# Nanobody side chains at a charged sulfurtransferase surface

How do you cover a small hydrophobic patch surrounded by charged side chains? That is the problem posed by this site on a sulfurtransferase from Gammaproteobacteria, where a helix presents valine and serine among arginine and glutamates. A binder has to make nonpolar contact while finding partners for any polar groups it takes out of water.

Target: MSKPPLYETPDKPVMADPSDPMSDLEEWSESRAHVLATEEGITLSDEHMALLHGLRELYRKNPHFHAREALECMEDRTAANGGKKHLYELFPKGPVRQACKIAGLPVPADAKNESFGSVM

Starting nanobody: EVQLVESGGGLVKPGGSLRLSCAASGFTVSDKDMFWFRQAPGKEREFVSAITKGGRYEYADSVKGRFTISRDNAKNSLYLQMNSLRAEDTAVYYCVTDLLSRGPLIEYWGQGTLVTVSS

A model of the two together, with the target as the first chain:
């Protein structure tokens, strides 16, 4: 988030919706994303954060998305800034793998290749 | 009511030290991940440091070796010891936690404390 959020103190906890695919994920926040990014050697910018939120929305709609779907989502969001080349500047070791990990999402099986120059 | 109140900011010369404090109420500091962020004028906010509820420490590369995060469970407080301060450390420093509120985590931020590093 680009601004400090308003404080919120709810009266009652909201029970997780078991049909919501986000309920299967570990707890996540933008602050925790910074910790995960440090493990990947990345300093998060607002642009990184927007891509992470975009991937979380993709997961909400399709929790079984493939690496290609994630890459297309990210490429669409960076098209004005250089597209795919820019994604590798943001996530040098593989945009889908790194962004999913930092976004607290499962890494798609077809994106787990950590070989040199791999897109996934 | 969750509250985070930072203190300890001030004016300091380069090479100096400050210790920031964050008094927490409405939750137990040792049960939560706790964070320091900072924001300089005209800049994006920047992660500084974290201590997780499991006791893991993380630091931004720009502050490693100079800053130390800690907590005091008896005082329900979070601290940031800042040594070897530089002009680029000038910013408002915020204490942050994330708590479950209605399923998803909600981030709570203090009002911030100003650190100015100037010769």

All structures here are modeled, and every verdict on binding is a prediction from those models rather than a measurement. Each variant is compared with the parent, meaning the best design so far. Replacements are always in the nanobody.

## I106Y

Ile106, in the nanobody's CDR3, has no stable contact with the target. Replacing it with tyrosine is predicted to be deleterious. The variant cannot be placed reliably, and the contacts do not explain the loss.

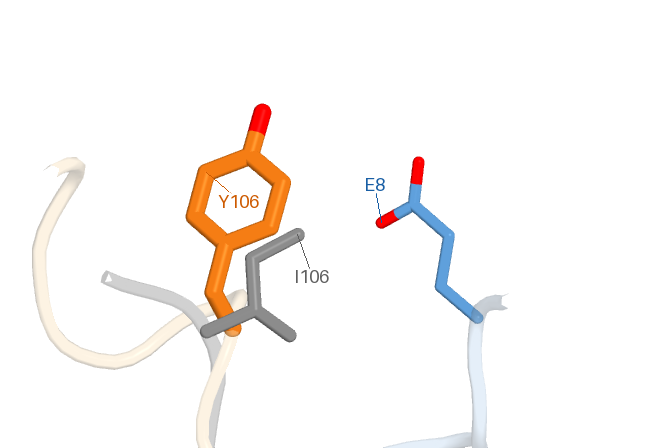
I106Y on the parent's pose near target Glu8, with the old side chain gray, the new one orange and target residues blue. Here and below, any dashes link polar atoms that lie close in one sampled model; the discussion ignores those that don't recur across predictions.

## V96Q

This replacement puts glutamine at CDR3 Val96, which just grazes target Ser31. The variant is predicted to bind worse. Its pose is uncertain, but a longer, polar side chain may fit poorly at the base of the loop.

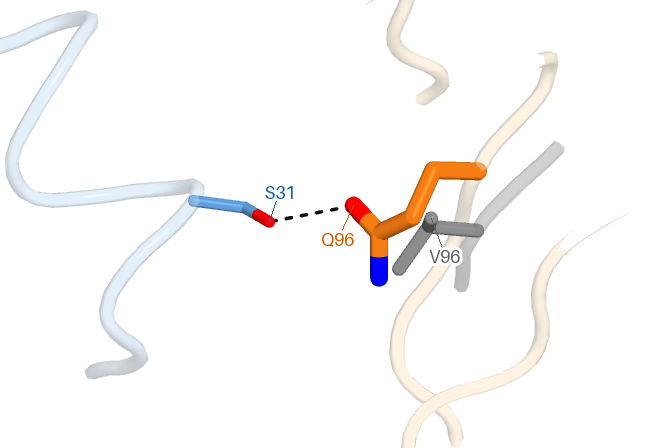
V96Q beside target Ser31.

## V96A and Y108N

Val96, lightly touching target Ser31, becomes alanine, while CDR3 Tyr108, with no lasting target contact, becomes asparagine. The pair is predicted to be deleterious. No dependable pose emerges. Both replacements remove hydrophobic bulk that may support the loop, though their effects cannot be separated.

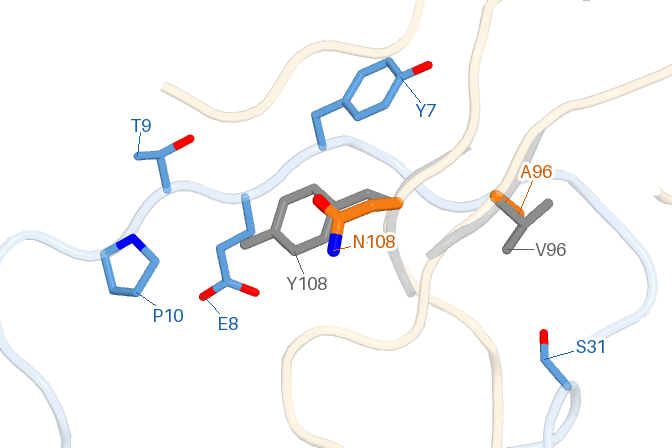
V96A and Y108N on the parent's pose, with target Tyr7 through Pro10 and Ser31.

## D98E and R102F

In CDR3, Asp98 hydrogen-bonds to target Ser29 and forms a salt bridge with target Arg32, while Arg102 rests against target Val14. With glutamate and phenylalanine in their places, predicted binding is worse and the geometry is unresolved. Glutamate keeps the charge but may reach too far, or the phenylalanine could be responsible.

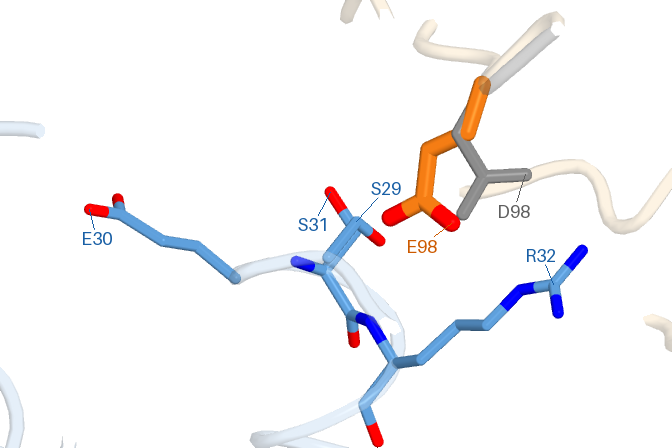
D98E on the parent's pose, with target Ser29 through Arg32.

## V96Q and R102V

Glutamine again replaces Val96 near target Ser31, and valine replaces Arg102 at target Val14. This combination is predicted to bind worse, with no trustworthy pose. V96Q is already unfavorable alone, so we learn only that R102V does not rescue it.

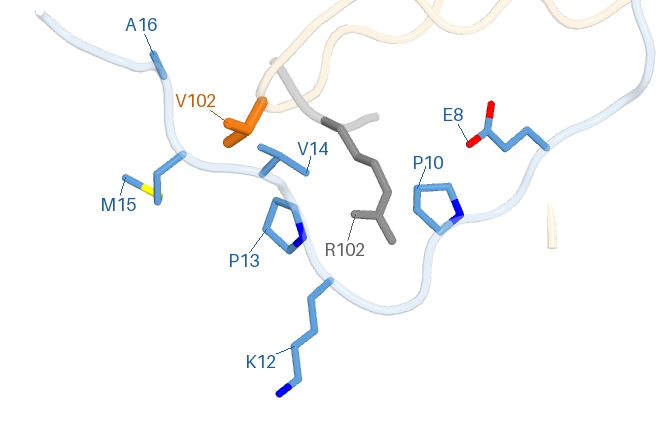
R102V on the parent's pose, with target residues including Pro13, Val14 and Met15.

## D98Q and R102V

Asp98, the partner of target Ser29 and Arg32, becomes glutamine, and Arg102, against target Val14, becomes valine. The predicted effect is deleterious, and the placement is uncertain. A neutral amide cannot form the salt bridge, which is a plausible cause, although the variant does not isolate it.

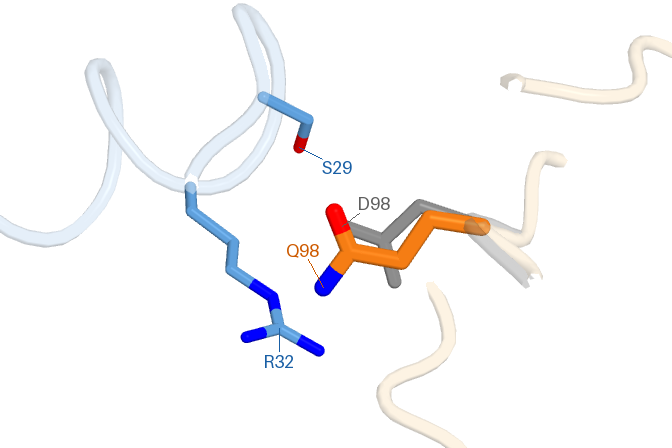
D98Q on the parent's pose, with target Ser29 and Arg32.

## E58Y

Glu58 in CDR2 lies against target Val35, close to the like charge of target Glu39. With tyrosine here, the nanobody is predicted to bind far better, and this variant becomes the parent.

Tyr58 contacts both target residues and hydrogen-bonds to Glu39. The gain probably comes from exchanging repulsion for a hydrogen bond while laying a ring over the valine. As the pose shifts, nanobody Phe35 also reaches target Val35, and nanobody Arg45 loses its salt bridge to target Glu30.

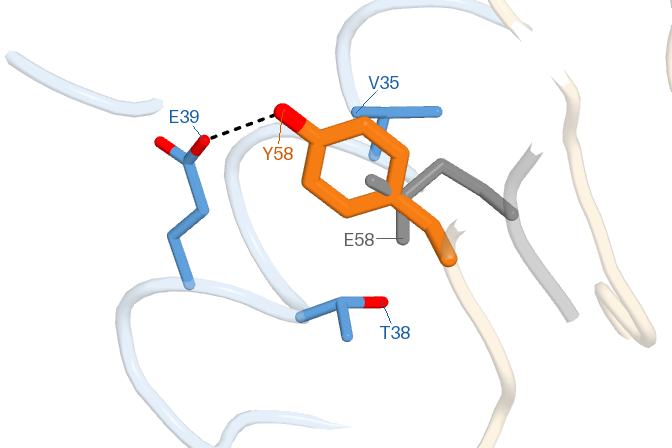
E58Y with target Val35, Thr38 and Glu39.

## F35W and R102E

Phe35 in CDR1 covers target Ser31, Arg32 and Val35, and nanobody Arg102 touches target Val14. Replacing them with tryptophan and glutamate is predicted to be strongly deleterious. No reliable pose results. The larger ring may crowd the helix, but the charge reversal could also contribute.

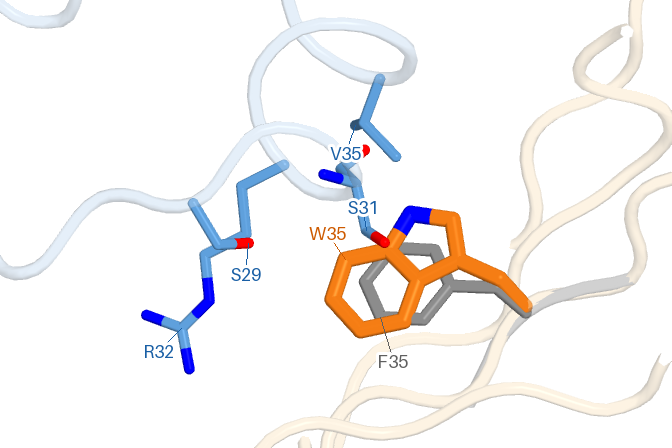
F35W on the parent's pose, with target Ser29, Ser31, Arg32 and Val35.

## E107V

Glu107 in CDR3 touches target Ser29 and hydrogen-bonds to the backbone and side chain of target Ser31. The valine variant is predicted to bind much worse.

In a shifted pose, Val107 meets target Tyr7 instead. Nanobody Phe47 loses its packing against target Val35, as does nanobody Asp98 against target Ser29 and Arg32. Valine's side chain cannot accept hydrogen bonds, so the replacement likely removes an anchor.

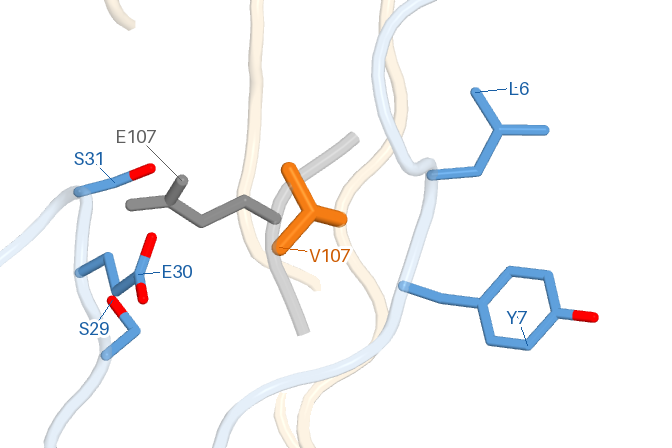
E107V with target Leu6, Tyr7 and Ser29 through Ser31.

## F35H

Histidine replaces Phe35 over target Ser31, Arg32 and Val35. Predicted binding falls sharply, and the model settles on no clear arrangement. This single replacement suggests that a smaller, more polar ring cannot supply the packing that phenylalanine does.

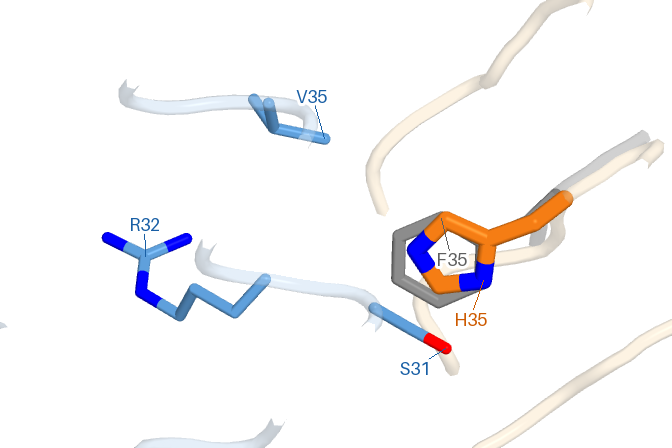
F35H with target Ser31, Arg32 and Val35.

## D33I and Y58R

Asp33 in CDR1 forms a salt bridge with target Arg32, while nanobody Tyr58 engages target Val35 and Glu39. Changing them to isoleucine and arginine is predicted to be deleterious.

The pose moves, with Arg58 still touching target Val35 and now salt-bridging to Glu39, but Ile33 only brushes target Arg32. The new ion pair apparently fails to make up for losing the old one, the aromatic ring, or both.

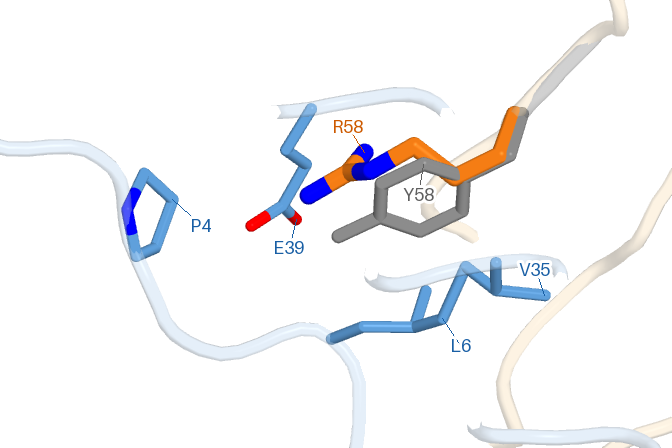
Y58R with target Pro4, Leu6, Val35 and Glu39, the parent overlaid on the new pose.

## R102G

Glycine removes the Arg102 side chain that leans on target Val14. The replacement is predicted to be neutral and is not kept. Gly102 skims target Met15 in an altered pose, suggesting that the arginine's contact is dispensable.

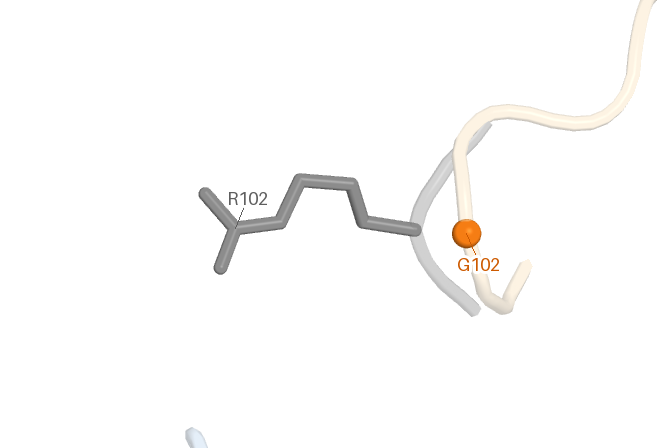
R102G, with the parent overlaid on the new pose.

## S101E and P104K

Ser101 and Pro104 in CDR3, neither in steady contact with the target, become glutamate and lysine. Together they are predicted to be beneficial, and both are carried forward.

Neither new residue holds a target contact. The pose adjusts, however, bringing nanobody Asp33 against target Tyr7 and nanobody Tyr58 against target Leu6, while Arg102 leaves target Val14. An indirect effect through loop shape is plausible, but neither replacement can be credited alone.

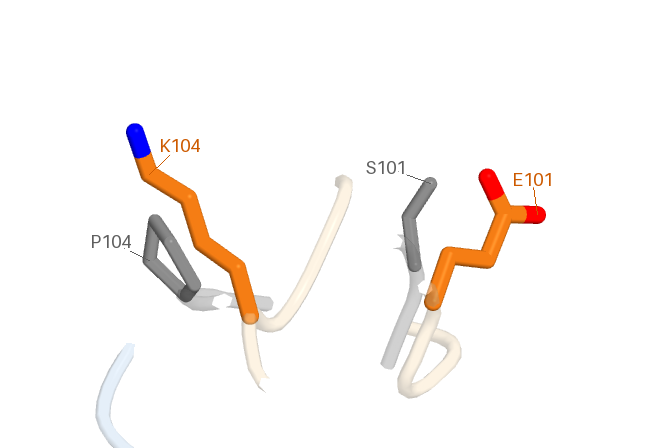
S101E and P104K, with the previous parent overlaid on the new pose.

## K53N

Lys53 in CDR2 has no persistent target partner in this parent. Asparagine leaves predicted binding about the same and is not retained. It finds no partner either, and the packing of nanobody Asp33 against target Tyr7 disappears at little apparent cost.

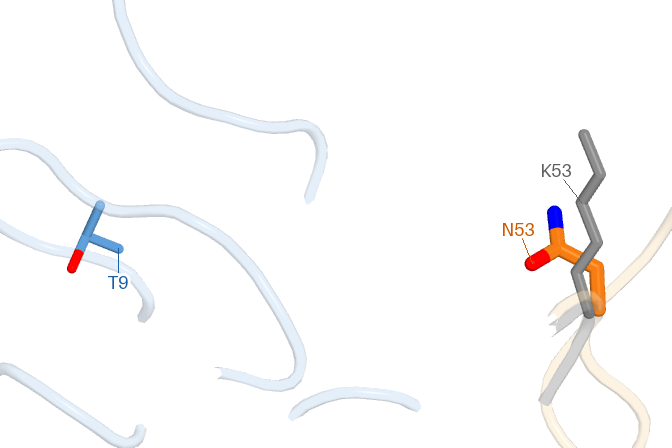
K53N near target Thr9.

## D33T and F35S

Threonine replaces Asp33, which touches target Tyr7 and pairs with target Arg32. Serine replaces Phe35, which covers target Ser31, Arg32 and Val35. The variant is predicted to bind far worse and has no convincing pose. Removing a charge and a ring together probably leaves the helix poorly complemented, though each one's share is unknown.

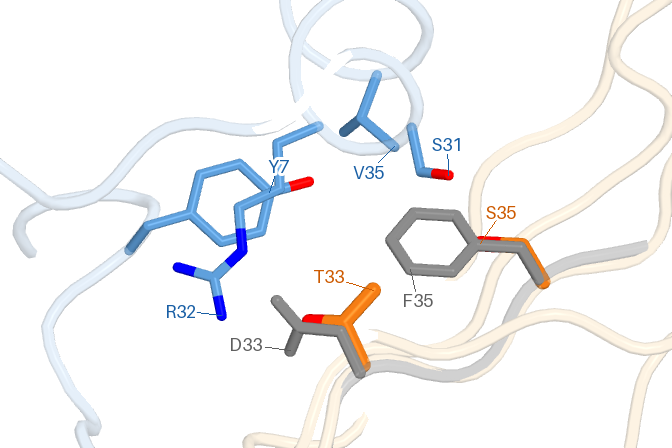
D33T and F35S on the parent's pose, with target Tyr7, Ser31, Arg32 and Val35.

## L105W

Leu105 in CDR3 nestles against target Glu27, Trp28, Ser29 and Arg32. Tryptophan here is predicted to be highly deleterious. Its contacts cannot be assigned with confidence, but the rigid indole may be too large for the space.

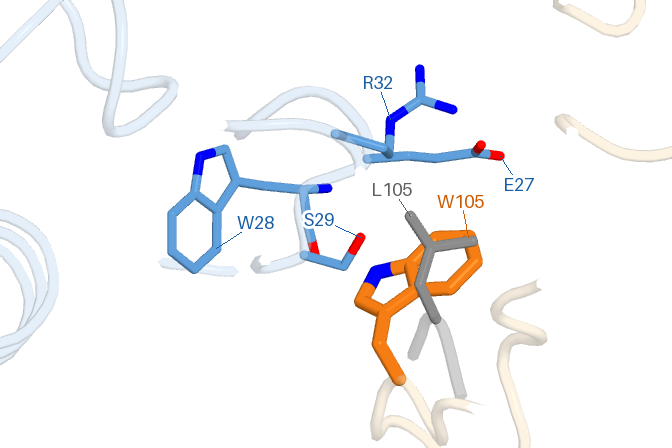
L105W with target Glu27, Trp28, Ser29 and Arg32.

## K32N

Lys32 in CDR1, which makes no regular target contact, becomes asparagine. The prediction is neutral, so the parent stays. Asn32 is likewise unengaged, and although nanobody Asp33 and Asp98 lose packing against target Tyr7 and Arg32 respectively, this seems to matter little.

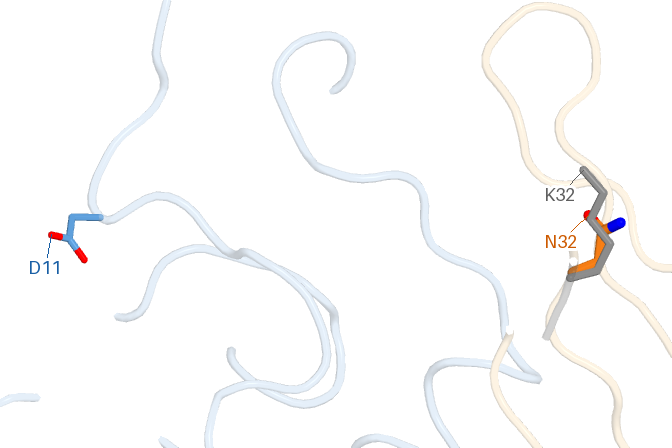
K32N near target Asp11.

## K32Y and L105S

The unengaged Lys32 becomes tyrosine, and Leu105, against target Glu27 through Ser29 and Arg32, becomes serine. Much worse binding is predicted.

Tyr32 gains no stable contact, and Ser105 scarcely reaches target Trp28 and Ser29. The shifted pose restores the salt bridge from nanobody Arg45 to target Glu30 but loses packing at nanobody Asp33 and Asp98. The missing leucine bulk is the likelier cause, though it is not isolated.

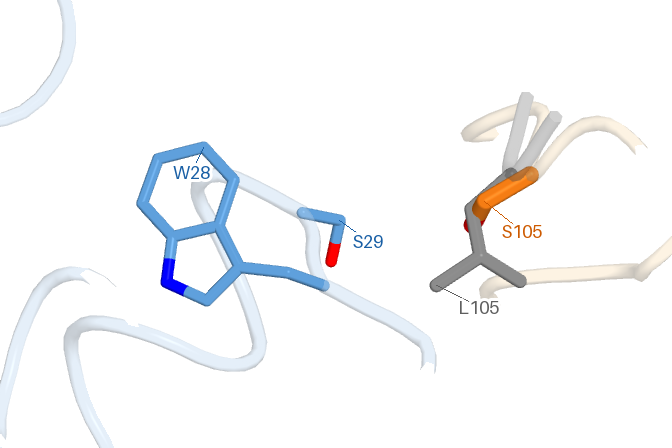
L105S with target Trp28 and Ser29, the parent overlaid on the new pose.

## The resulting design and what the site favors

The best design carries E58Y, S101E and P104K. It is predicted to bind far better than the start, with a confidently modeled interface.

Final nanobody: EVQLVESGGGLVKPGGSLRLSCAASGFTVSDKDMFWFRQAPGKEREFVSAITKGGRYYYADSVKGRFTISRDNAKNSLYLQMNSLRAEDTAVYYCVTDLLERGKLIEYWGQGTLVTVSS

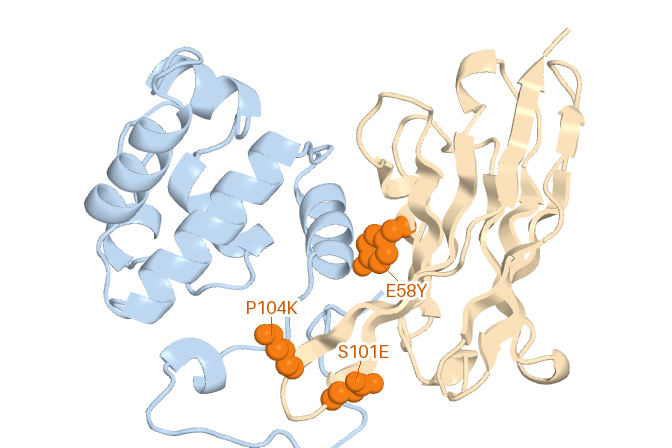
The final complex, with the target pale blue, the nanobody pale orange and side chains that differ from the start as orange spheres.

The predictions favor aromatic cover along the target helix. Nanobody Phe35, Phe37 and Phe47 lie over target Ser31, Arg32, His34 and Val35, although only Phe35 is varied here. Nanobody position 58 favors tyrosine, which both covers target Val35 and hydrogen-bonds to target Glu39.

Acids are favored where they have partners: nanobody Asp33 and Asp98 at target Arg32, and nanobody Glu107 at target Ser31. Nanobody position 105 appears to need a medium-sized hydrophobe such as leucine. Its Glu101 and Lys104 are favored as a pair, while its positions 32, 53 and 102 tolerate the single replacements tried.

On the nanobody, the predictions argue against an acid facing target Glu39, a polar residue at 35, tryptophan at 105, and removing the hydrogen-bond acceptor at 107. They also favor keeping Val96 and Ile106, even though these make little or no contact with the target.